# Side-chain substitutions in a nanobody against proteasome assembly chaperone 3

The target was proteasome assembly chaperone 3 from Oomycota, possibly a single domain of it: MISSALQTKKEQKNINGIPTNVAVSVFADRVFIVVTQLGTLGTLVEAHQKNSLGGKLQPEIHVRLGRRDDPLLLVYARQFLEHFGVSLGLPILVAIGLKDRSSGTFAAVMESVKRLLGQVQSEAVEQ

The starting binder was a nanobody of 121 residues: QVQLVESGGGLVQAGGSLRLSCAASGFTGIIISMRWYRQAPGKEREWVAAINAAYGYTYYADSVKGRFTISRDNAKNTVYLQMNSLKPEDTAVYYCNVLSADLSGRLVIYWGQGTQVTVSA

The two are predicted to dock like this:
Amino acid sequence: MISSALQTKKEQKNINGIPTNVAVSVFADRVFIVVTQLGTLGTLVEAHQKNSLGGKLQPEIHVRLGRRDDPLLLVYARQFLEHFGVSLGLPILVAIGLKDRSSGTFAAVMESVKRLLGQVQSEAVEQ
Amino acid sequence: QVQLVESGGGLVQAGGSLRLSCAASGFTGIIISMRWYRQAPGKEREWVAAINAAYGYTYYADSVKGRFTISRDNAKNTVYLQMNSLKPEDTAVYYCNVLSADLSGRLVIYWGQGTQVTVSA
């Protein structure tokens, strides 16, 4: 039996005093990341890099649902792709709802996602 | 039985080109991505490039962007690495790597035996 979500790790932590839920799910076709301080999933943003012939890659970032006029959410999605998606060979889908828009929150979220993905990868069987 | 067989390595002068191949067979689960890693003497193994199985998206380490191209034969599970404008610092054993999931949904990583690439000045 094959599940639709292969591996999921999650945590809740306070970031700058704000309860923040972070979840990372690896699917066969993408990495799904949830970052919410709102208790809801917020805006859905998809990020992938265009195929190119060994040249410079351009990220394609699309809001699939929710706020389309918030460039900070696009920055999160781009950074998730560049730091986590590329080496896995997977595009990113992120559900993101922020109260705190500071660079400190961004850094803490990046560290949380890095840690959770590390846990997913440490459970992989090598053969 | 999963098998990853790399080929195409060798000795080449700086500025030259090589094309690596990796034939993958025997998978019973889901292939997520196919990747190339390399390991230079005295260094840790490093990721080089990846291709997404579902959508064909390609990804590259900064050190090889614009010089290397990963591609896949859609009719079979064979991945290629076209390496152009080779530099002595590209000298390494190159490994084919497959990220997959087994039938229970557990992530499984397969490694090939590696193929030597040597770039002389």
């Amino acid at each position: 039996m094959i599940s639709s979500a292969l591996q999921t790790k999650k945590e809740q932590k306070n970031i700058n005093g704000i309860p923040t839920n972070v979840a990372v799910s690896v699917f066969a076709d993408r990495v799904f990341i949830v970052v919410t301080q709102l208790g809801t999933l917020g805006t859905l943003v998809e990020a992938h890099q265009k195929n190119s012939l060994g040249g410079k890659l351009q990220p394609e970032i699309h809001v699939r649902l929710g706020r389309r006029d918030d460039p900070l959410l696009l920055v999160y999605a781009r950074q998730f792709l560049e730091h986590f998606g590329v080496s896995l060979g997977l595009p990113i889908l992120v559900a993101i709802g922020l109260k705190d828009r500071s660079s400190g929150t961004f850094a803490a979220v990046m560290e949380s996602v890095k840690r959770l993905l590390g846990q997913v990868q440490s459970e992989a069987v090598e053969q | 039985q999963v098998q990853l067989v790399e080929s195409g390595g060798g000795l080449v002068q700086a500025g030259g080109s090589l094309r690596l191949s990796c034939a993958a067979s025997g998978f019973t689960g889901i292939i997520i991505s196919m990747r190339w890693y390399r390991q230079a003497p005295g260094k840790e193994r490093e990721w080089v490039a990846a291709i997404n199985a579902a959508y064909g998206y390609t990804y590259y380490a900064d050190s090889v962007k614009g010089r290397f191209t990963i591609s896949r034969d859609n009719a079979k599970n064979t991945v290629y690495l076209q390496m152009n404008s080779l530099k002595p610092e590209d000298t390494a054993v190159y490994y084919c790597n497959v990220l997959s999931a087994d039938l229970s949904g557990r992530l499984v990583i397969y490694w090939g035996q590696g193929t030597q690439v040597t770039v002389s000045a």

Residues are numbered sequentially along each chain, not by an antibody scheme. In the starting model, CDR1 and CDR2 met a helix end and adjoining loop of the target, Val86 to Pro91, together with Ala28 to Arg30. CDR2 also reached the target strand bearing His48, Gln49 and Asn51. CDR3 lay against target Leu6 and Gln7 and paired, backbone to backbone, with the C-terminal strand, Val125 to Gln127.

Each trial altered the working design, the best sequence up to that point, and was compared with it. All structures and all shifts in binding were computational predictions, untested by experiment.

## Trial 1: Val108→Met

Val108 in CDR3 rested against target Gln127. With methionine in its place, predicted affinity was essentially unchanged, and valine was retained. The longer side chain touched target Val125 instead, apparently exchanging one contact for another of similar worth.

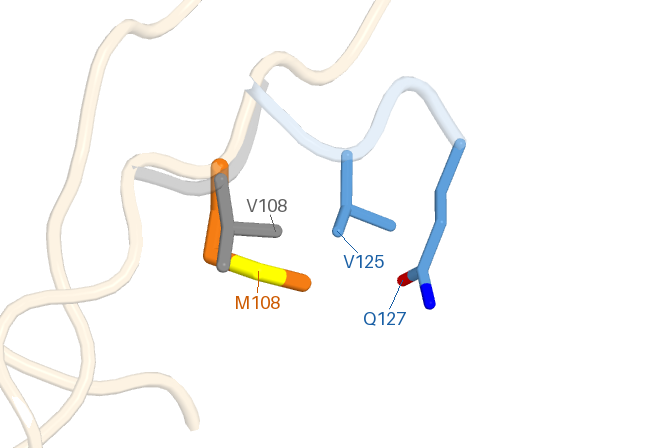
Val108→Met beside target Val125 and Gln127, with the old side chain gray, the new one orange and target residues blue. Dashes in these pictures mark polar contacts in a single prediction; the text goes by what most predictions agree on, which may be fewer bonds.

## Trial 2: Arg35→Val/Ile109→Glu

Arg35 in CDR1 hydrogen-bonded to the backbone of target Ser87, while Ile109 in CDR3 touched target Ala124 and Glu126 and paired with the C-terminal strand. Predicted affinity was far lower, and the pair was discarded. No reliable bound model emerged. Valine cannot supply arginine's hydrogen bond, and glutamate might repel target Glu126, but the two effects could not be separated.

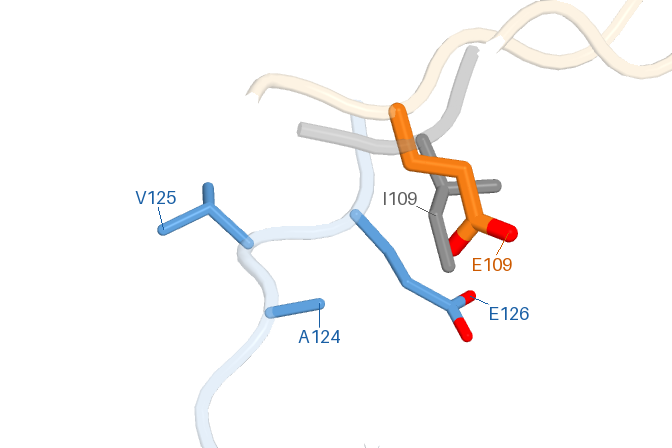
Ile109→Glu, superimposed on the earlier design's pose, with target Ala124, Val125 and Glu126.

## Trial 3: Tyr55→His

Tyr55 in CDR2 hydrogen-bonded to target Asp29 and Arg30 and lay against Asp29 and Pro91. Histidine gave lower predicted affinity and was not adopted. It preserved the packing and bonded to the Asp29 backbone, but lost the bond to Arg30, probably through its shorter reach. Several CDR3 contacts with the target's C-terminus also lapsed.

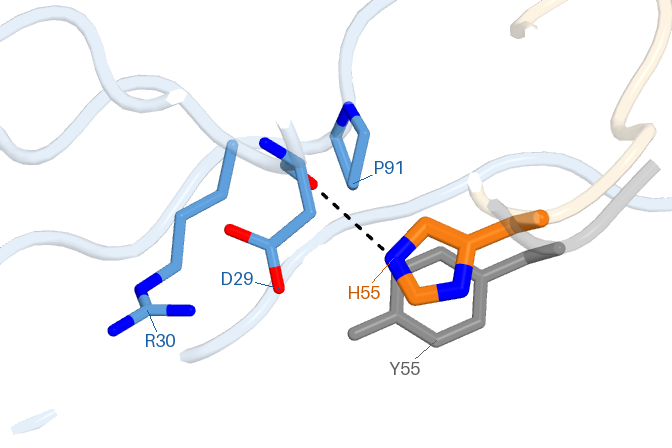
Tyr55→His with target Asp29, Arg30 and Pro91.

## Trial 4: Arg35→Asn/Ser104→Arg

This trial replaced Arg35, the partner of the target Ser87 backbone, and Ser104, a CDR3 residue without stable target contact. The variant had far lower predicted affinity and was set aside. It could not be placed on the target with confidence. Loss of the long Arg35 side chain, shared with trial 2, was a plausible cause, although never tested alone.

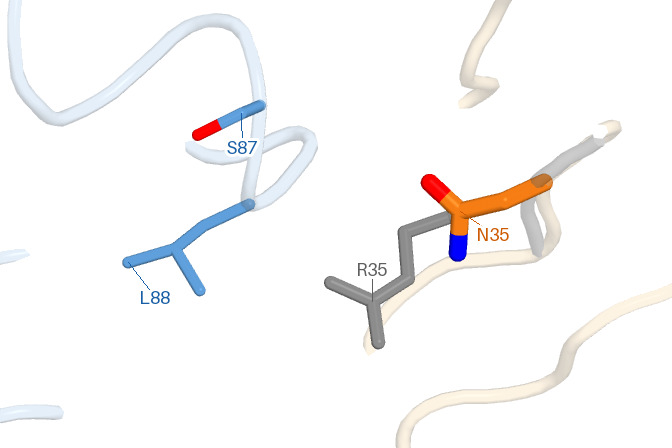
Arg35→Asn with target Ser87 and Leu88.

## Trial 5: Tyr59→His

Tyr59 in CDR2 was seated against target Gln49, Val86 and Gly89. This single substitution left predicted affinity far lower, so tyrosine stayed. The bound arrangement became uncertain, suggesting that a smaller, more polar ring could not bridge the target's strand and helix end as tyrosine had.

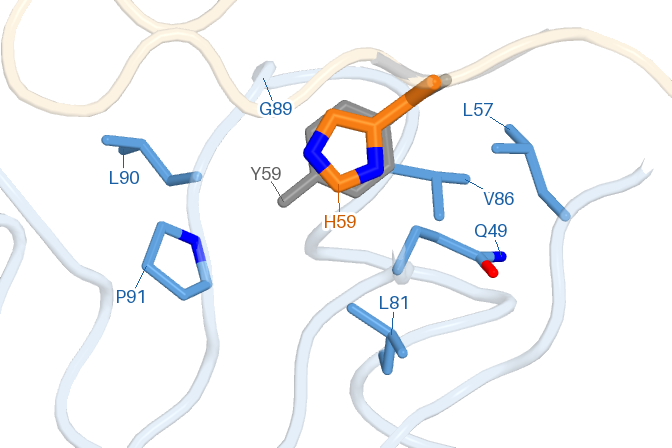
Tyr59→His among target residues including Gln49, Val86 and Gly89.

## Trial 6: Leu107→Val

Leu107 in CDR3 touched target Leu6, Gln7 and Ala124, and its backbone bonded to that of Val125. Predicted affinity was lower with valine, which was rejected. The Leu6 contact and Val125 bond disappeared, as did the contact of binder Ile109 with target Glu126. Valine was probably too short to span both ends of the target chain as fully.

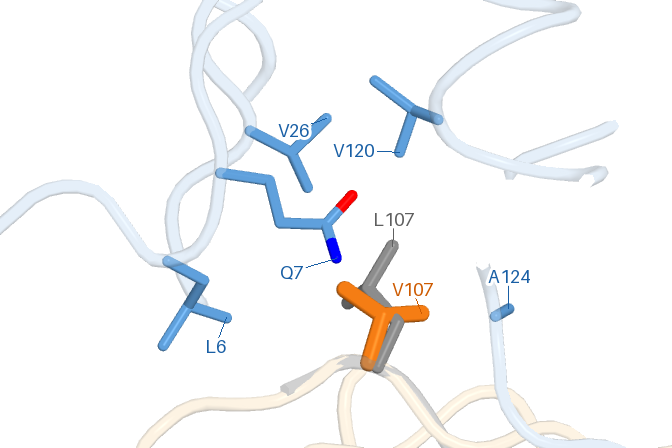
Leu107→Val with target Leu6, Gln7, Val26, Val120 and Ala124.

## Trial 7: Gly105→Asn

Gly105 in CDR3 only grazed target Leu6 and Gln7. Asparagine produced higher predicted affinity and entered the working design. It settled against Leu6, although binder Ile109 lost contact with target Glu126. The added side chain may have filled unused space, and replacing glycine may also have restrained the loop.

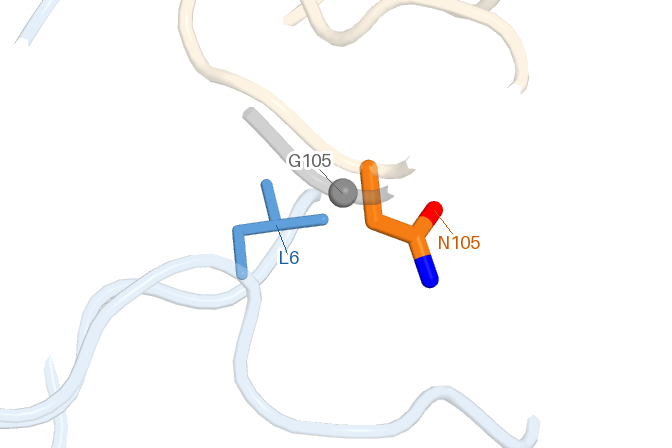
Gly105→Asn beside target Leu6.

## Trial 8: Ile109→Tyr

Binder Ile109 now touched target Ala124 and made backbone hydrogen bonds with Val125 and Gln127. Tyrosine left predicted affinity about level and was not carried forward. It kept these interactions and added contact with target Glu126. The position seemed to contribute mainly through strand pairing, which either residue could support.

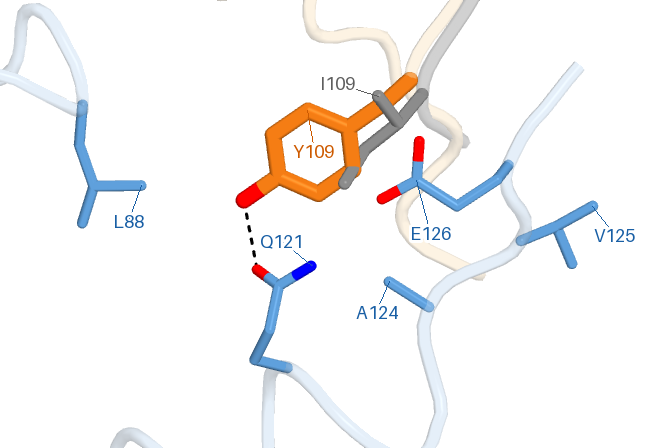
Ile109→Tyr with target Leu88, Gln121 and Ala124 to Glu126.

## Trial 9: Ile32→Leu

Ile32 in CDR1 lay against target Ala28 and Leu90. Predicted affinity was higher with leucine, and the substitution was kept. Leucine held both contacts and also reached target Leu6, while binder Arg106 made steady contact with target Val125. Moving the branch point outward probably fitted the same nonpolar volume more closely to this hydrophobic patch.

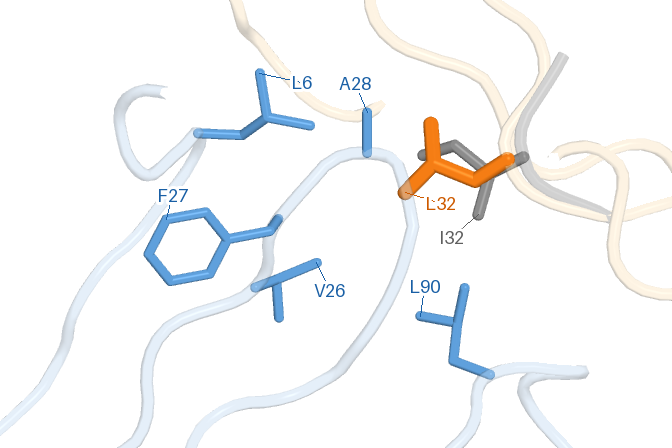
Ile32→Leu with target Leu6, Val26, Phe27, Ala28 and Leu90.

## Trial 10: Asn52→Tyr/Tyr59→Met

In CDR2, Asn52 hydrogen-bonded to the backbone of target Gly89, and Tyr59 covered target Gln49, Val86 and Gly89. Replacing both gave far lower predicted affinity, and neither substitution was kept. No dependable complex was modelled. A bulky ring at position 52 may have broken the bond and crowded the target loop, though losing the ring at 59 could also have mattered.

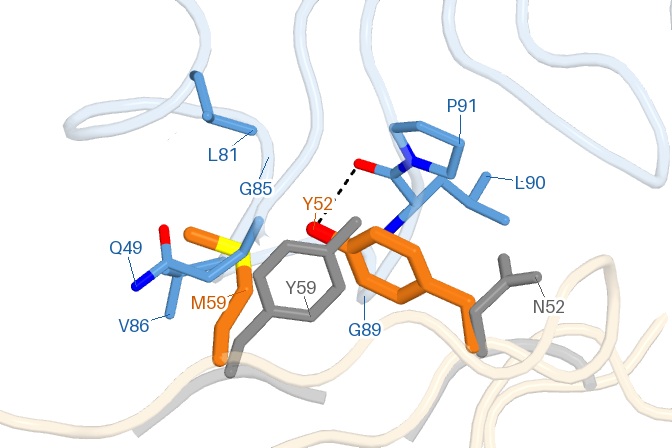
Asn52→Tyr/Tyr59→Met among target residues including Gln49, Val86, Gly89 and Pro91.

## Trial 11: Tyr57→Ala

Tyr57 in CDR2 leaned on target His48 and Pro91. Truncation to alanine lowered predicted affinity, leaving the working design as it was. Alanine merely brushed target Gln49 and Asn51, so lost ring packing was the likely cause. CDR3 also shifted, with Leu107 moving from target Ala124 and Val125 toward Val120, Gln121 and Ser122.

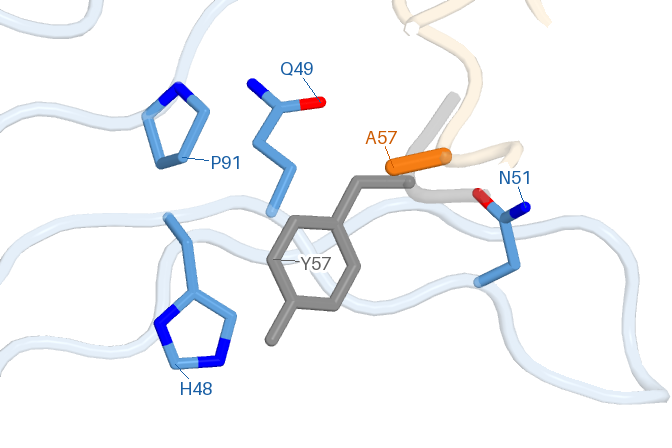
Tyr57→Ala with target His48, Gln49, Asn51 and Pro91.

## Trial 12: Tyr57→Asn/Tyr59→Met

Two CDR2 rings were replaced together: Tyr57, against target His48 and Pro91, and Tyr59, against target Gln49, Val86 and Gly89. Predicted affinity was far lower, and both tyrosines were retained. Asn57 scarcely reached the target, and CDR3 lost contacts with target Ala124 and Val125. Met59 kept tyrosine's partners, so the contacts did not reveal its share of the loss.

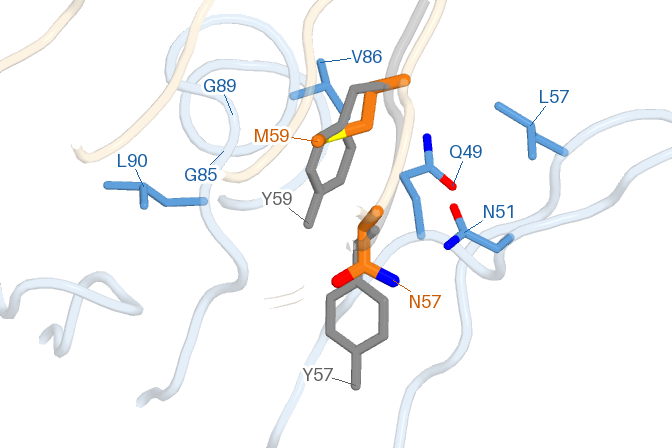
Tyr57→Asn/Tyr59→Met among target residues including Gln49, Asn51, Val86 and Gly89.

## Trial 13: Leu99→Tyr/Leu107→Met

In CDR3, Leu99 made only glancing contact with target Leu88 and Leu90, whereas Leu107 touched target Leu6, Gln7 and Ala124 and bonded to the Val125 backbone. The pair gave higher predicted affinity and joined the working design. Tyr99 pressed against target Leu88, Leu90 and Gln121 and hydrogen-bonded to Gln121, while Met107 reproduced leucine's interactions. A ring with a polar tip plausibly suited that mixed surface, but neither substitution was tested alone.

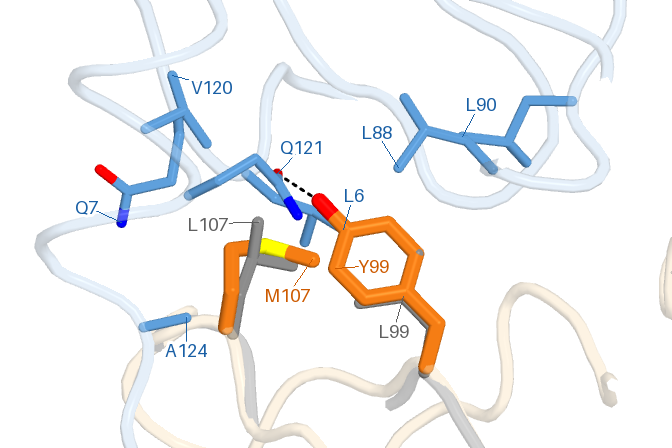
Leu99→Tyr/Leu107→Met among target residues including Leu6, Leu88, Leu90, Gln121 and Ala124.

## Trial 14: Ile30→Tyr

In the working design, Ile30 of CDR1 only skimmed target Leu6 and Ala28. Predicted affinity was much the same with tyrosine, so isoleucine remained. The ring made fuller contact with both residues, and the contacts alone did not explain why this brought no benefit.

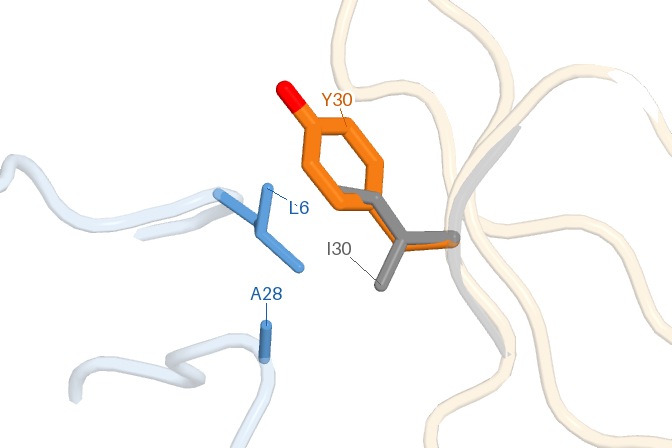
Ile30→Tyr with target Leu6 and Ala28.

## Trial 15: Tyr57→Trp

Binder Tyr57, resting on target His48 and Pro91, was exchanged for a larger aromatic residue. There was no appreciable change in predicted affinity, and tyrosine was kept. Tryptophan maintained both contacts and added target Lys50. Set beside the alanine and asparagine variants, this suggested that an aromatic face mattered more than its exact size.

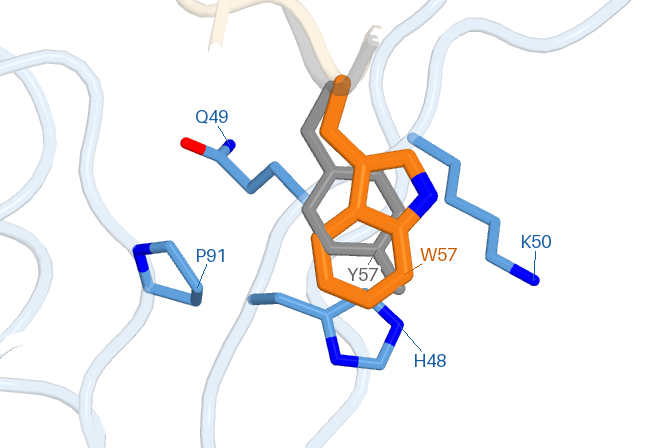
Tyr57→Trp with target His48, Gln49, Lys50 and Pro91.

## Trial 16: Arg106→Tyr/Tyr110→Arg

Arg106 and Tyr110 of CDR3 lay against target Val125 and Gln127, respectively. Swapping their side chains made predicted affinity far lower, and the swap was dropped. Tyr106 hardly met target Gln7, and Arg110 only grazed target Glu126. Binder Met107 lost its backbone bond to target Val125, binder Val108 left target Gln127, and binder Ile109 moved from target Ala124 to Gln121. Together, the substitutions appeared to loosen the strand pairing.

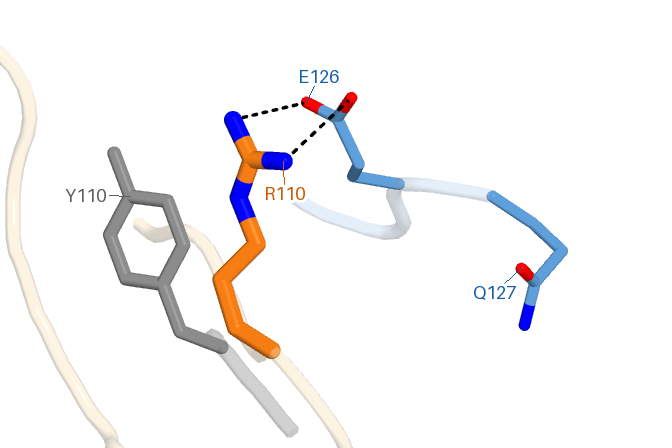
Tyr110→Arg with target Glu126 and Gln127.

## Trial 17: Ser33→Arg

Ser33 in CDR1 hydrogen-bonded to the backbone of target Leu88 and sat against Gly89. With arginine, predicted affinity was far lower, and serine was retained. The variant had no well-defined position on the target, probably because a long, charged side chain could not fit so close to the target backbone.

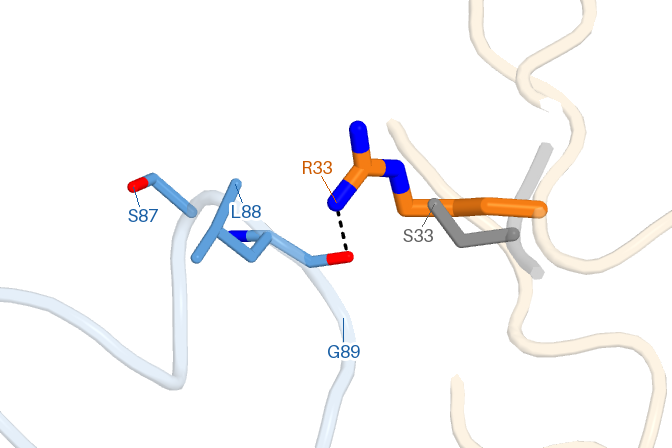
Ser33→Arg with target Ser87, Leu88 and Gly89.

## The final design: Ile32→Leu/Leu99→Tyr/Gly105→Asn/Leu107→Met

The best design, reached in trial 13, had far higher predicted affinity than the starting nanobody and a confidently modelled interface. Its sequence was: QVQLVESGGGLVQAGGSLRLSCAASGFTGIILSMRWYRQAPGKEREWVAAINAAYGYTYYADSVKGRFTISRDNAKNTVYLQMNSLKPEDTAVYYCNVYSADLSNRMVIYWGQGTQVTVSA

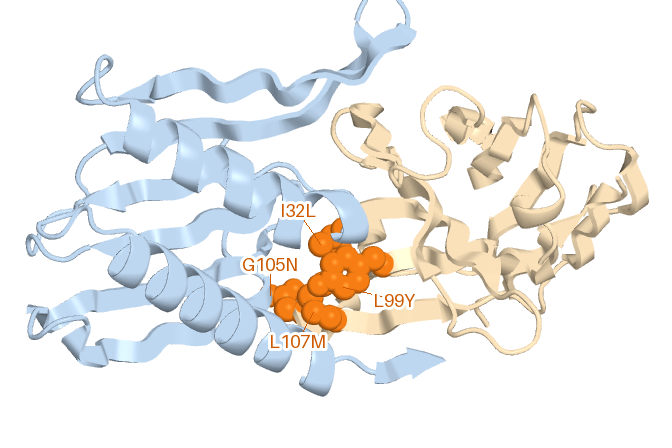
The final complex, with the target pale blue, the binder pale orange and the side chains that differ from the start as orange spheres.

Around target Val86 to Pro91, the predictions favored keeping the hydrogen bonds to the target backbone, made by a small Ser33, a long Arg35 and a compact Asn52. Of these, only position 33 was tested alone. They also favored large aromatic side chains in CDR2: tyrosine at 55 to reach target Asp29 and Arg30, tyrosine or tryptophan at 57 over target His48 and Pro91, and tyrosine at 59 against the helix end.

Near target Leu6, Leu88 and Leu90, the predictions favored fuller packing, with leucine at binder position 32, asparagine at 105, and tyrosine at 99 combined with methionine at 107. Along the target's C-terminal strand, they favored intact backbone pairing through binder residues 107, 109 and 111, with leucine or methionine at 107 and isoleucine or tyrosine at 109.

The changes to avoid, on these predictions, were arginine at 33, smaller side chains at 55, 57, 59 or 107, and the paired substitutions that removed Arg35, Asn52, or Arg106 and Tyr110. Extra contact was not sufficient in itself, since larger residues at 30, 57 and 109 touched more of the target without raising predicted affinity.